# Reading a minibinder's interface with ParE

The target is the plasmid stabilization system protein ParE from Mucilaginibacter: MIYEVIFRLKAEKDLEDIQDYYNKTLPILTDKFFLEFFGTMKFVEREPQLFQIRYQSIRIAPLYQFPYGIHYKEAKNKIIVYRVLHTKRYFK

The starting design is an 83-residue minibinder: QPSALANRLLARLKEEARRHGVDVDADDDDDDDDEEEGTTLRQMRKFFSAMRKEGRASDMSPSQFREMMRLMRKLRKKLKAQQ

A model of the two together, with the target as the first chain:
């Protein structure tokens, strides 16, 4: 079963900021980030319980090569991505 | 620097949105609330896959990225309302 995954507007803004940051730093990293981001989202959309609940109902799926995590929650028959945050910003 | 590839893909997204009755030009309904639903993974993956097929996945400027997200969000809202 594959869940429908919907991004909140704040998560879209997080991705925009990440794209801008890596494009200004070294654009090949932008490509690598989104490739791994979509790879990680495949696990989330197919097995949303794979990652532990970290606070309240929010789970965090960490990226392997980048210091970011995907903050999401399962709601009814879909998954809502709340944030995509740098590891230093998970809790602030 | 804006990419011609990204502009072409955005134009195709606009055309698709227009086919579904989306007003792709400026719209004050885009006043954002952090809790509003945005686009879907399916749509985002589709767009980035097309960018990667052309071999230049990083050429999107921040404003082109923002426009892509806005259009995908509007298209999703329109399709949901038509169910």
């Amino acid at each position: 079963m594959i869940y429908e995954v919907i991004f909140r507007l704040k998560a879209e803004k997080d991705l925009e900021d990440i794209q801008d940051y890596y494009n200004k730093t070294l654009p090949i990293l932008t490509d690598k980030f989104f490739l791994e981001f979509f790879g990680t989202m495949k696990f989330v959309e197919r097995e949303p319980q794979l990652f532990q609940i970290r606070y309240q109902s929010i789970r965090i799926a960490p990226l392997y090569q980048f210091p970011y995590g995907i903050h999401y929650k399962e709601a009814k028959n879909k998954i809502i991505v709340y944030r995509v945050l740098h590891t230093k910003r998970y809790f602030k | 620097q804006p990419s011609a590839l990204a502009n072409r893909l955005l134009a195709r997204l606009k055309e698709e949105a227009r086919r579904h009755g989306v007003d792709v030009d400026a719209d004050d309904d885009d006043d954002d609330d952090d809790e509003e639903e945005g686009t879907t993974l399916r749509q985002m993956r589709k767009f980035f896959s097309a960018m990667r097929k052309e071999g230049r996945a990083s050429d999107m400027s921040p404003s082109q990225f923002r426009e892509m997200m806005r259009l995908m969000r509007k298209l999703r809202k329109k399709l949901k309302a038509q169910q």

The site spans target strands, including V5, I6 and F7, and helices that offer nonpolar L15, F34 and F38 alongside acidic E12, E16, D31 and E45. The binder meets it with its second and third helices and the loops leading into them.

Every structure and every effect on binding described here comes from computation, not experiment. Each candidate is made from the running best, initially the starting design. Target residues are marked as such; all others belong to the binder.

## A57->E

Problem: Could A57->E boost predicted binding?

Solution: No, it likely reduces binding sharply. A57, in the loop between the interface helices, only grazes target D31. With glutamate, the complex cannot be modelled reliably, plausibly because two negative charges would meet.

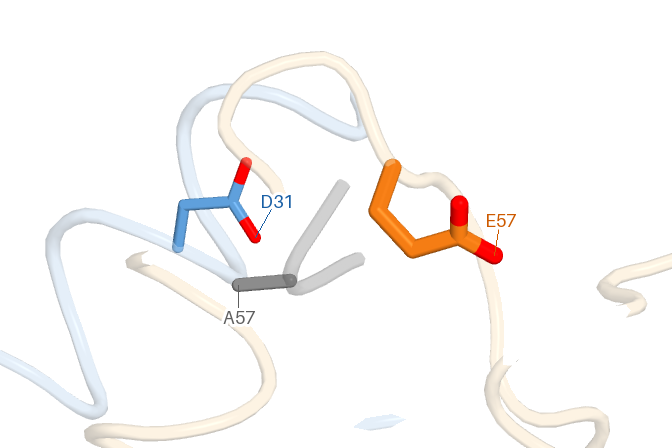
A57->E overlaid on the earlier pose near target D31, with the old side chain gray, the new one orange and target residues blue. Here and below, any dashes link polar atoms that lie close in one sampled model; some don't hold up in repeat predictions, and the text doesn't count them.

## T39->V

Problem: Following T39->V, how does predicted binding compare with the running best?

Solution: It is better, and this becomes the running best. Loop position 39 keeps its backbone hydrogen bonds to target F7 and E12, while valine, with a methyl in place of threonine's hydroxyl, adds close contact with target E12. D33 gains bonds to target R8 and L9, although G38 loses its backbone bond to target F7. Snugger packing may explain the gain.

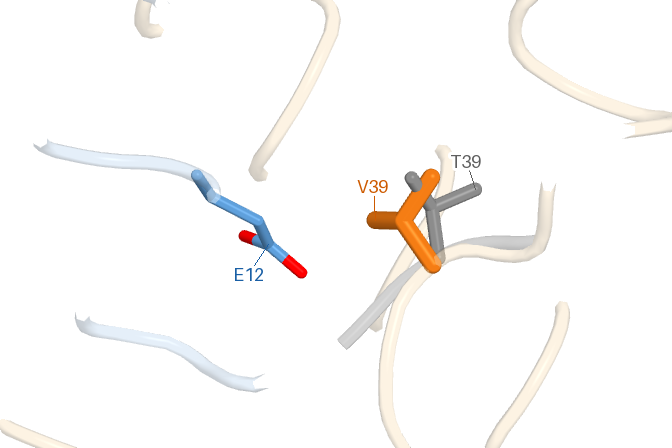
T39->V beside target E12.

## E35->H/L41->A

Problem: How would E35->H/L41->A change modelled engagement with the target?

Solution: It weakens predicted engagement. Loop residue E35 touches target I80 and hydrogen-bonds to target Y82, whereas histidine merely brushes target L9. In helix 2, alanine retains L41's contacts with target V5 and F7 but cannot reach target F38 and M41. An underfilled hydrophobic patch is a plausible cause, though the swaps are not separated.

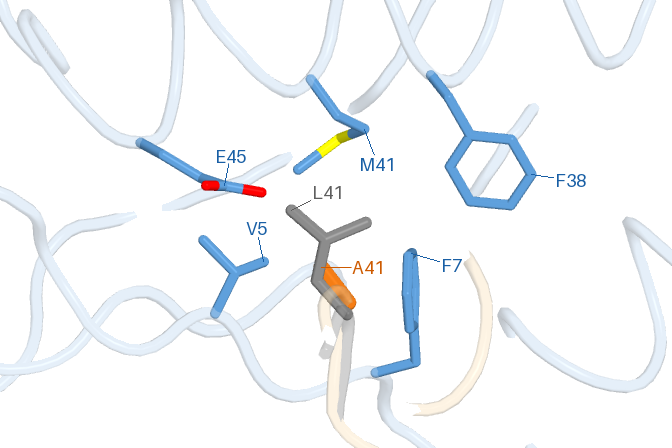
L41->A among target V5, F7, F38, M41 and E45.

## T40->V

Problem: What is the expected affinity change for T40->V?

Solution: A large predicted decrease, with no dependable bound structure. T40 sits just before helix 2 and only skims target E4 through F7, so its contacts do not explain this. Its hydroxyl might cap the helix, which valine cannot do.

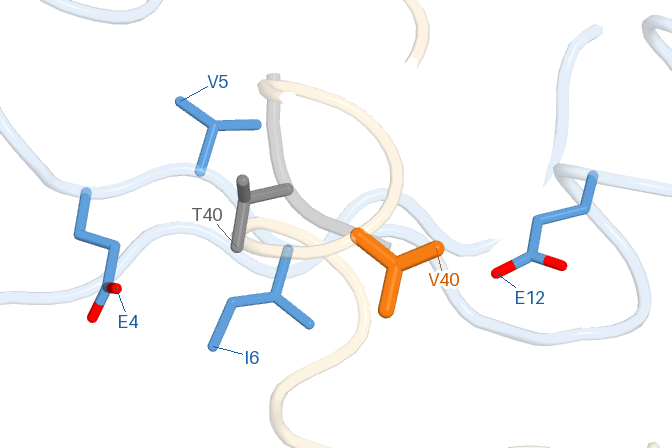
T40->V overlaid on the earlier pose near target E4, V5, I6 and E12.

## F65->H

Problem: Could F65->H improve predicted binding?

Solution: No, it likely reduces binding. F65, in helix 3, nestles against target L15, E16, Q19 and F34. Histidine adds a hydrogen bond to target Q19 but loses target F34, suggesting that a polar bond does not repay the lost aromatic contact.

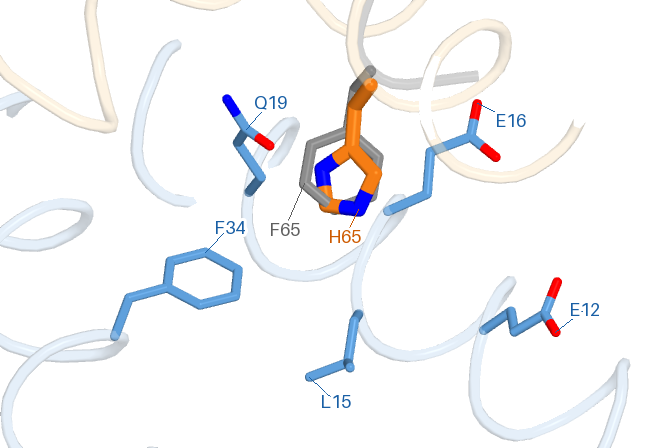
F65->H among target L15, E16, Q19 and F34.

## V39->A/R66->F

Problem: Following V39->A/R66->F, how does the candidate compare in predicted binding?

Solution: It is far worse, and its placement is uncertain. Alanine trims the side chain resting on target E12, while phenylalanine cannot form the salt bridge from helix 3's R66 to target E16. Either loss could be responsible.

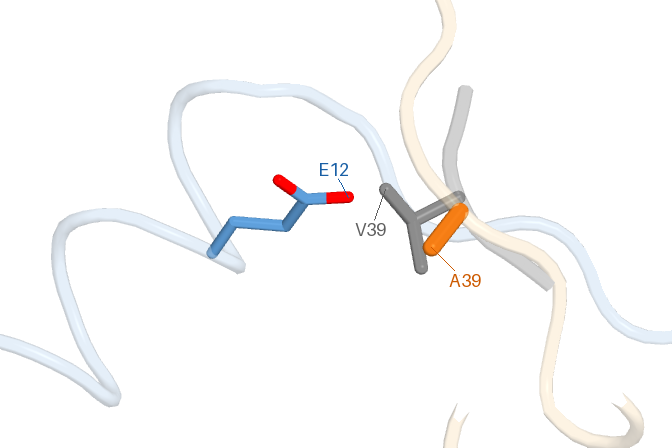
V39->A beside target E12.

## E35->D

Problem: How would E35->D alter predicted engagement?

Solution: It leaves modelled engagement about unchanged, so the running best stays. The shorter aspartate gives up target I80 and Y82 and finds no lasting partner. Those contacts appear dispensable, which points toward L41->A as the costlier swap in the earlier pair.

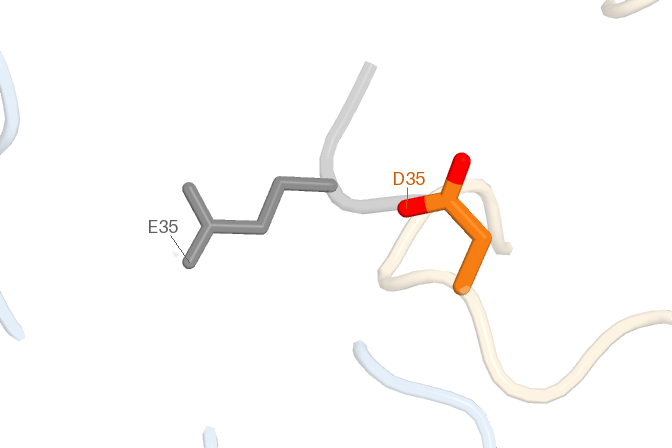
E35->D with the old binder overlaid on the new pose and no target residue close enough to draw.

## L41->R

Problem: What affinity change is expected for L41->R?

Solution: A steep predicted decrease, with no trustworthy model of the complex. Leucine fits among target V5, F7, F38 and M41. Arginine would push a charge into this oily patch, where losing its surrounding water is probably costly.

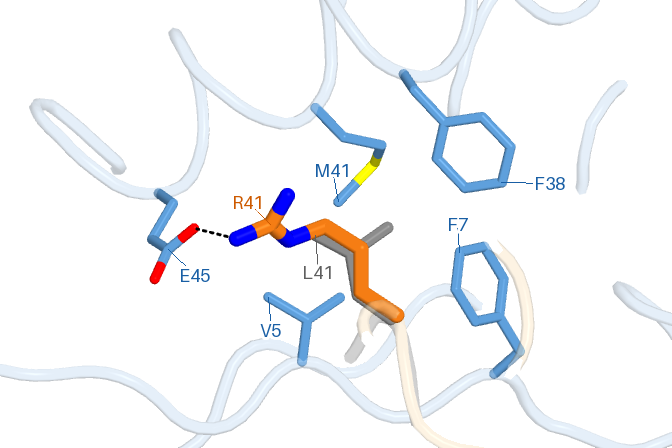
L41->R among target V5, F7, F38, M41 and E45.

## K80->N

Problem: Could K80->N boost computed binding?

Solution: No, binding likely stays level, and the swap is not kept. K80, late in helix 3, lies near the similarly charged target K78. Asparagine removes that pairing but makes no consistent contact, so the repulsion was probably minor.

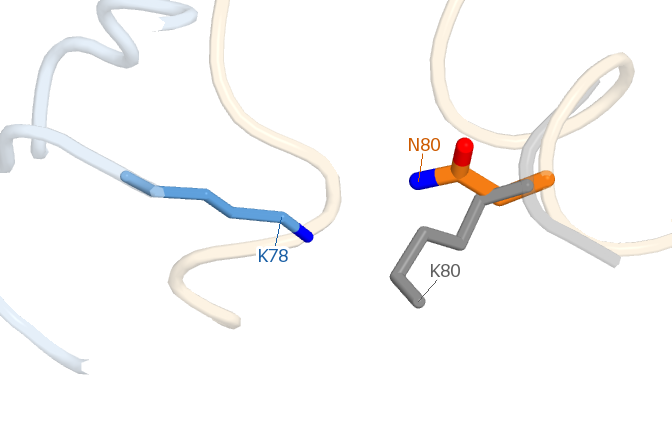
K80->N near target K78.

## F65->K

Problem: Following F65->K, how does modelled binding compare with the running best?

Solution: It is predicted to be much worse, and no convincing arrangement emerges. Lysine might seem suited to nearby target E16, but it replaces the ring covering target L15 and F34. Nonpolar coverage seems to matter more here than charge pairing.

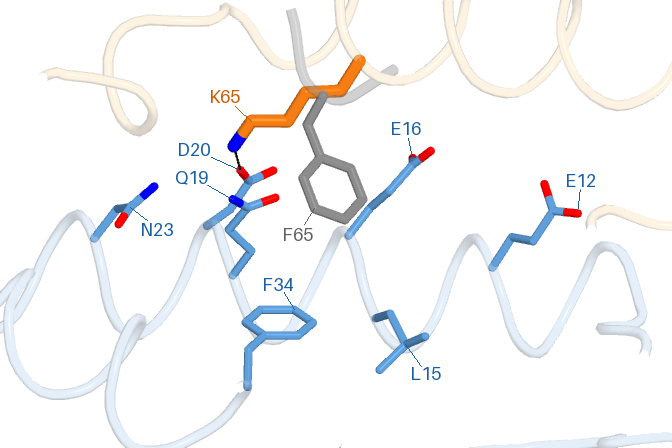
F65->K among target L15, E16, Q19 and F34.

## G38->D/F48->I

Problem: How would G38->D/F48->I change predicted engagement?

Solution: It greatly weakens modelled engagement, leaving the binding geometry unresolved. Loop residue G38 lightly touches target I6, F7 and E12, while F48 in helix 2 leans on target F34 and F38. Aspartate could restrict the loop and repel target E12, and branched isoleucine could fit poorly. Neither explanation is isolated.

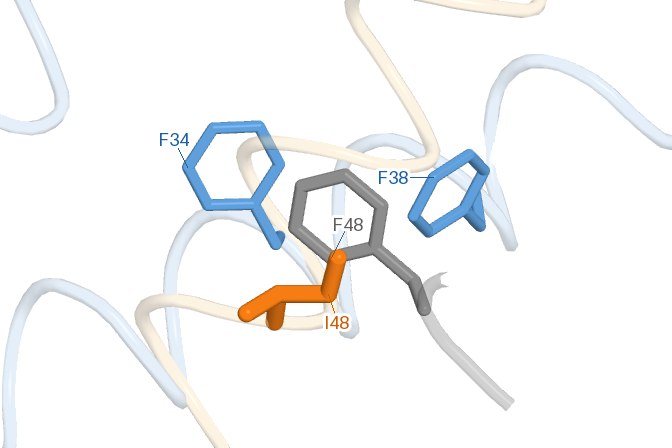
F48->I overlaid on the earlier pose beside target F34 and F38.

## F48->L/F65->L

Problem: What is the expected affinity change for F48->L/F65->L?

Solution: A large predicted decrease. L48 keeps target F38 but loses target F34. L65 keeps target E16 and Q19 but loses target L15 and F34. Shrinking both side chains together may leave too much hydrophobic surface uncovered.

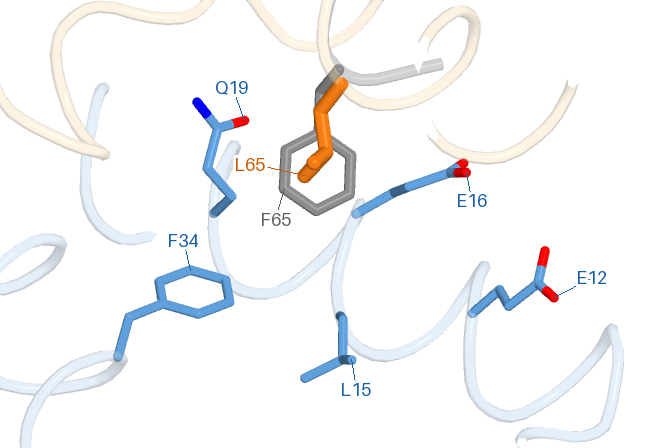
F65->L among target L15, E16, Q19 and F34.

## D31->N/F48->M

Problem: Could D31->N/F48->M strengthen predicted binding?

Solution: Yes, it likely boosts binding, and both swaps join the running best. Binder position 31, in the acidic loop, grazes target L9 before and after. Flexible methionine keeps target F38 but loses target F34, so position 48 apparently need not touch both. D32 also takes over from D33 in engaging target R8 and L9. These contacts do not reveal which swap earns the gain.

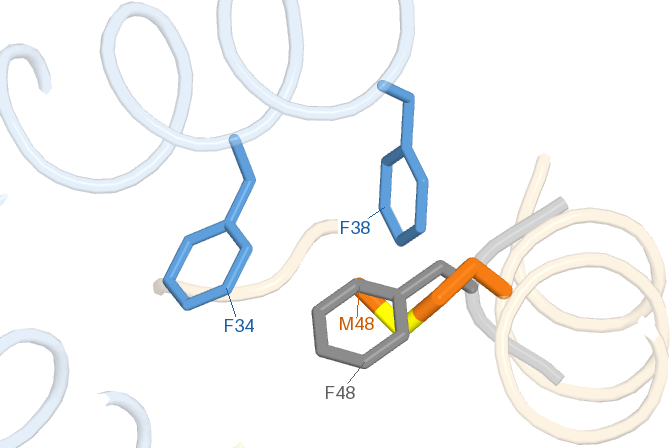
F48->M beside target F34 and F38.

## A57->I

Problem: Following A57->I, how does predicted binding compare with the running best?

Solution: It is better, making this the running best. By now A57 touches target F34 and bonds through its backbone to target Q19 and D31. Isoleucine keeps all but the bond to target Q19. No new partner explains the gain, but a larger nonpolar group may cover target F34 better, without the charge glutamate brought.

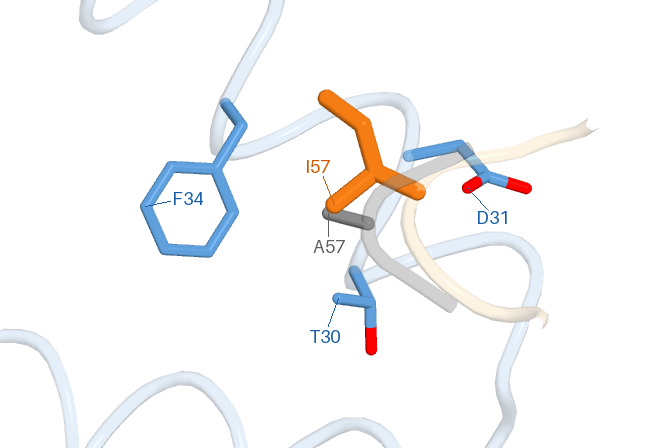
A57->I near target T30, D31 and F34.

## V39->A/L41->R

Problem: How would V39->A/L41->R affect computed engagement?

Solution: It severely weakens predicted engagement, and no reliable complex forms in the model. Alanine shortens the side chain against target E12, and arginine again brings charge toward target V5, F7, F38 and M41. L41->R alone was very damaging earlier, so little can be inferred about V39->A.

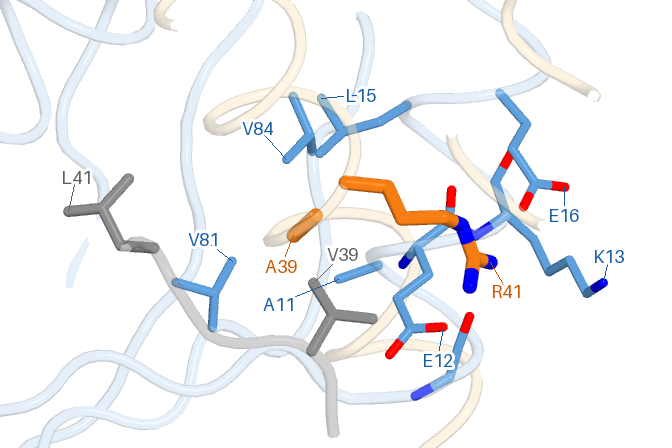
V39->A/L41->R overlaid on the earlier pose, with target residues including L9, E12, L15 and E16.

## L41->F/P62->E

Problem: What affinity change is expected for L41->F/P62->E?

Solution: A large predicted decrease. Phenylalanine keeps leucine's partners and also reaches target E45. In helix 3, P62 rests against target D20, and glutamate puts a like charge there. The binder shifts, and D32 loses its salt bridge to target R8. Crowding, repulsion or both could be responsible.

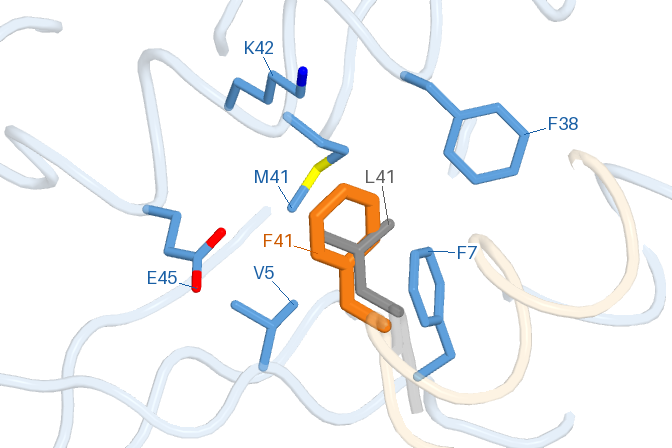
L41->F among target V5, F7, F38, M41 and E45.

## N31->S/R45->E

Problem: Could N31->S/R45->E boost modelled binding?

Solution: No, it likely reduces binding. Serine, like asparagine, only brushes target L9. In helix 2, R45 forms a salt bridge with target E45; glutamate touches target F38 but puts acid next to acid. R42 picks up the bridge, apparently without fully compensating. The charge reversal is the likelier cause, though it is not tested alone.

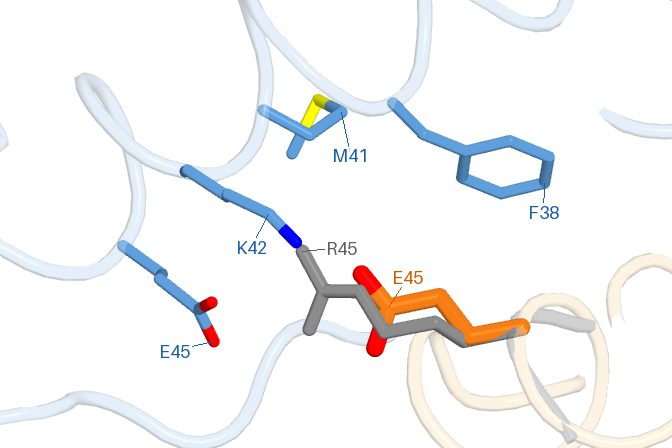
R45->E near target F38, M41, K42 and E45.

## F65->E

Problem: Following F65->E, how does the candidate compare in predicted binding?

Solution: It is far worse, with no credible placement on the target. Glutamate removes the ring from target L15 and F34 and brings negative charge toward target E16. Since lysine also fares badly, the lost hydrophobic contact is probably the shared problem.

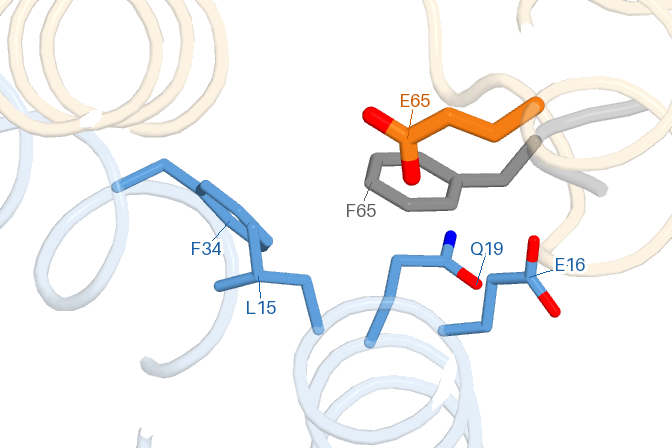
F65->E overlaid on the earlier pose among target L15, E16, Q19 and F34.

## R73->H

Problem: How would R73->H change predicted engagement?

Solution: It leaves modelled engagement essentially unchanged and is not carried forward. R73, in helix 3, touches target L9 and forms a salt bridge with target E12. Histidine loses target L9 but hydrogen-bonds to target E12, while R66 gains a bridge to target D20 and R76 loses one to target E4. These changes may roughly cancel.

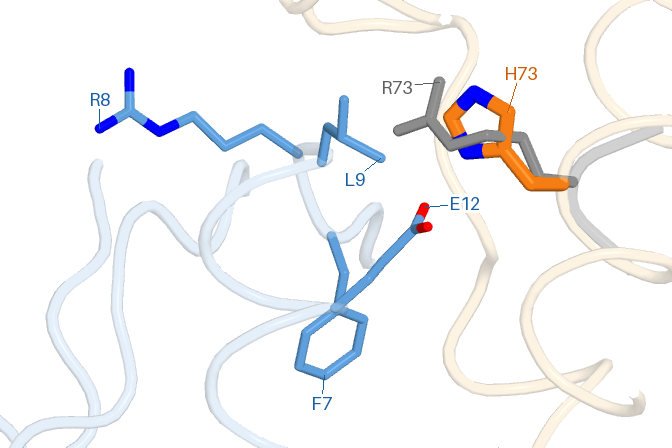
R73->H near target F7, R8, L9 and E12.

## What this target wants from a binder

The best design carries D31->N/T39->V/F48->M/A57->I. It is predicted to bind far better than the starting design, with a confidently modelled interface.

Its sequence is: QPSALANRLLARLKEEARRHGVDVDADDDDNDDDEEEGVTLRQMRKFMSAMRKEGRISDMSPSQFREMMRLMRKLRKKLKAQQ

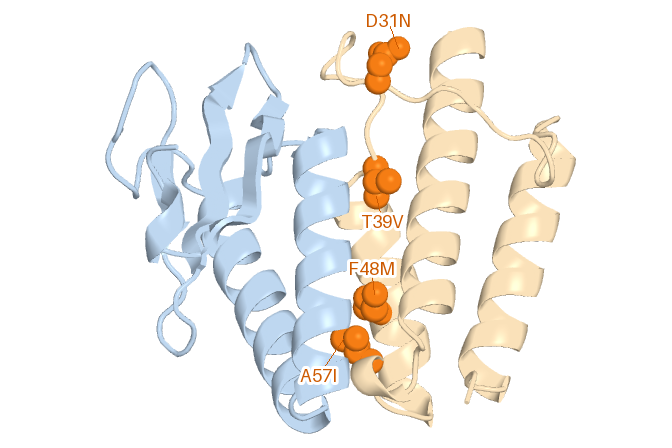
The whole final complex, with the target pale blue, the binder pale orange and side chains that differ from the start as orange spheres.

The predictions favor well-fitted hydrophobic side chains at the center: leucine at 41 against target V5, F7, F38 and M41, and phenylalanine at 65 against target L15 and F34. Valine at 39 and isoleucine at 57 each improve modelled binding on their own. Methionine suits position 48, at least alongside N31, and the unvaried M44 also covers target F7, L15 and F38.

Around this core, backbone hydrogen bonds from V39 and L41 hold the target strand, while those from I57, S58 and M60 hold its helices. The models favor keeping threonine at 40 and, less certainly, arginine at 45 opposite target E45. Positions 35, 73 and 80 tolerate the polar swaps tried singly.

The predictions argue against charge at 41 or 65, a smaller or more polar replacement for F65, and glutamate at 57. Acids at 38, 45 and 62, which also face target acids, are suspect too, though each appears only in a paired swap.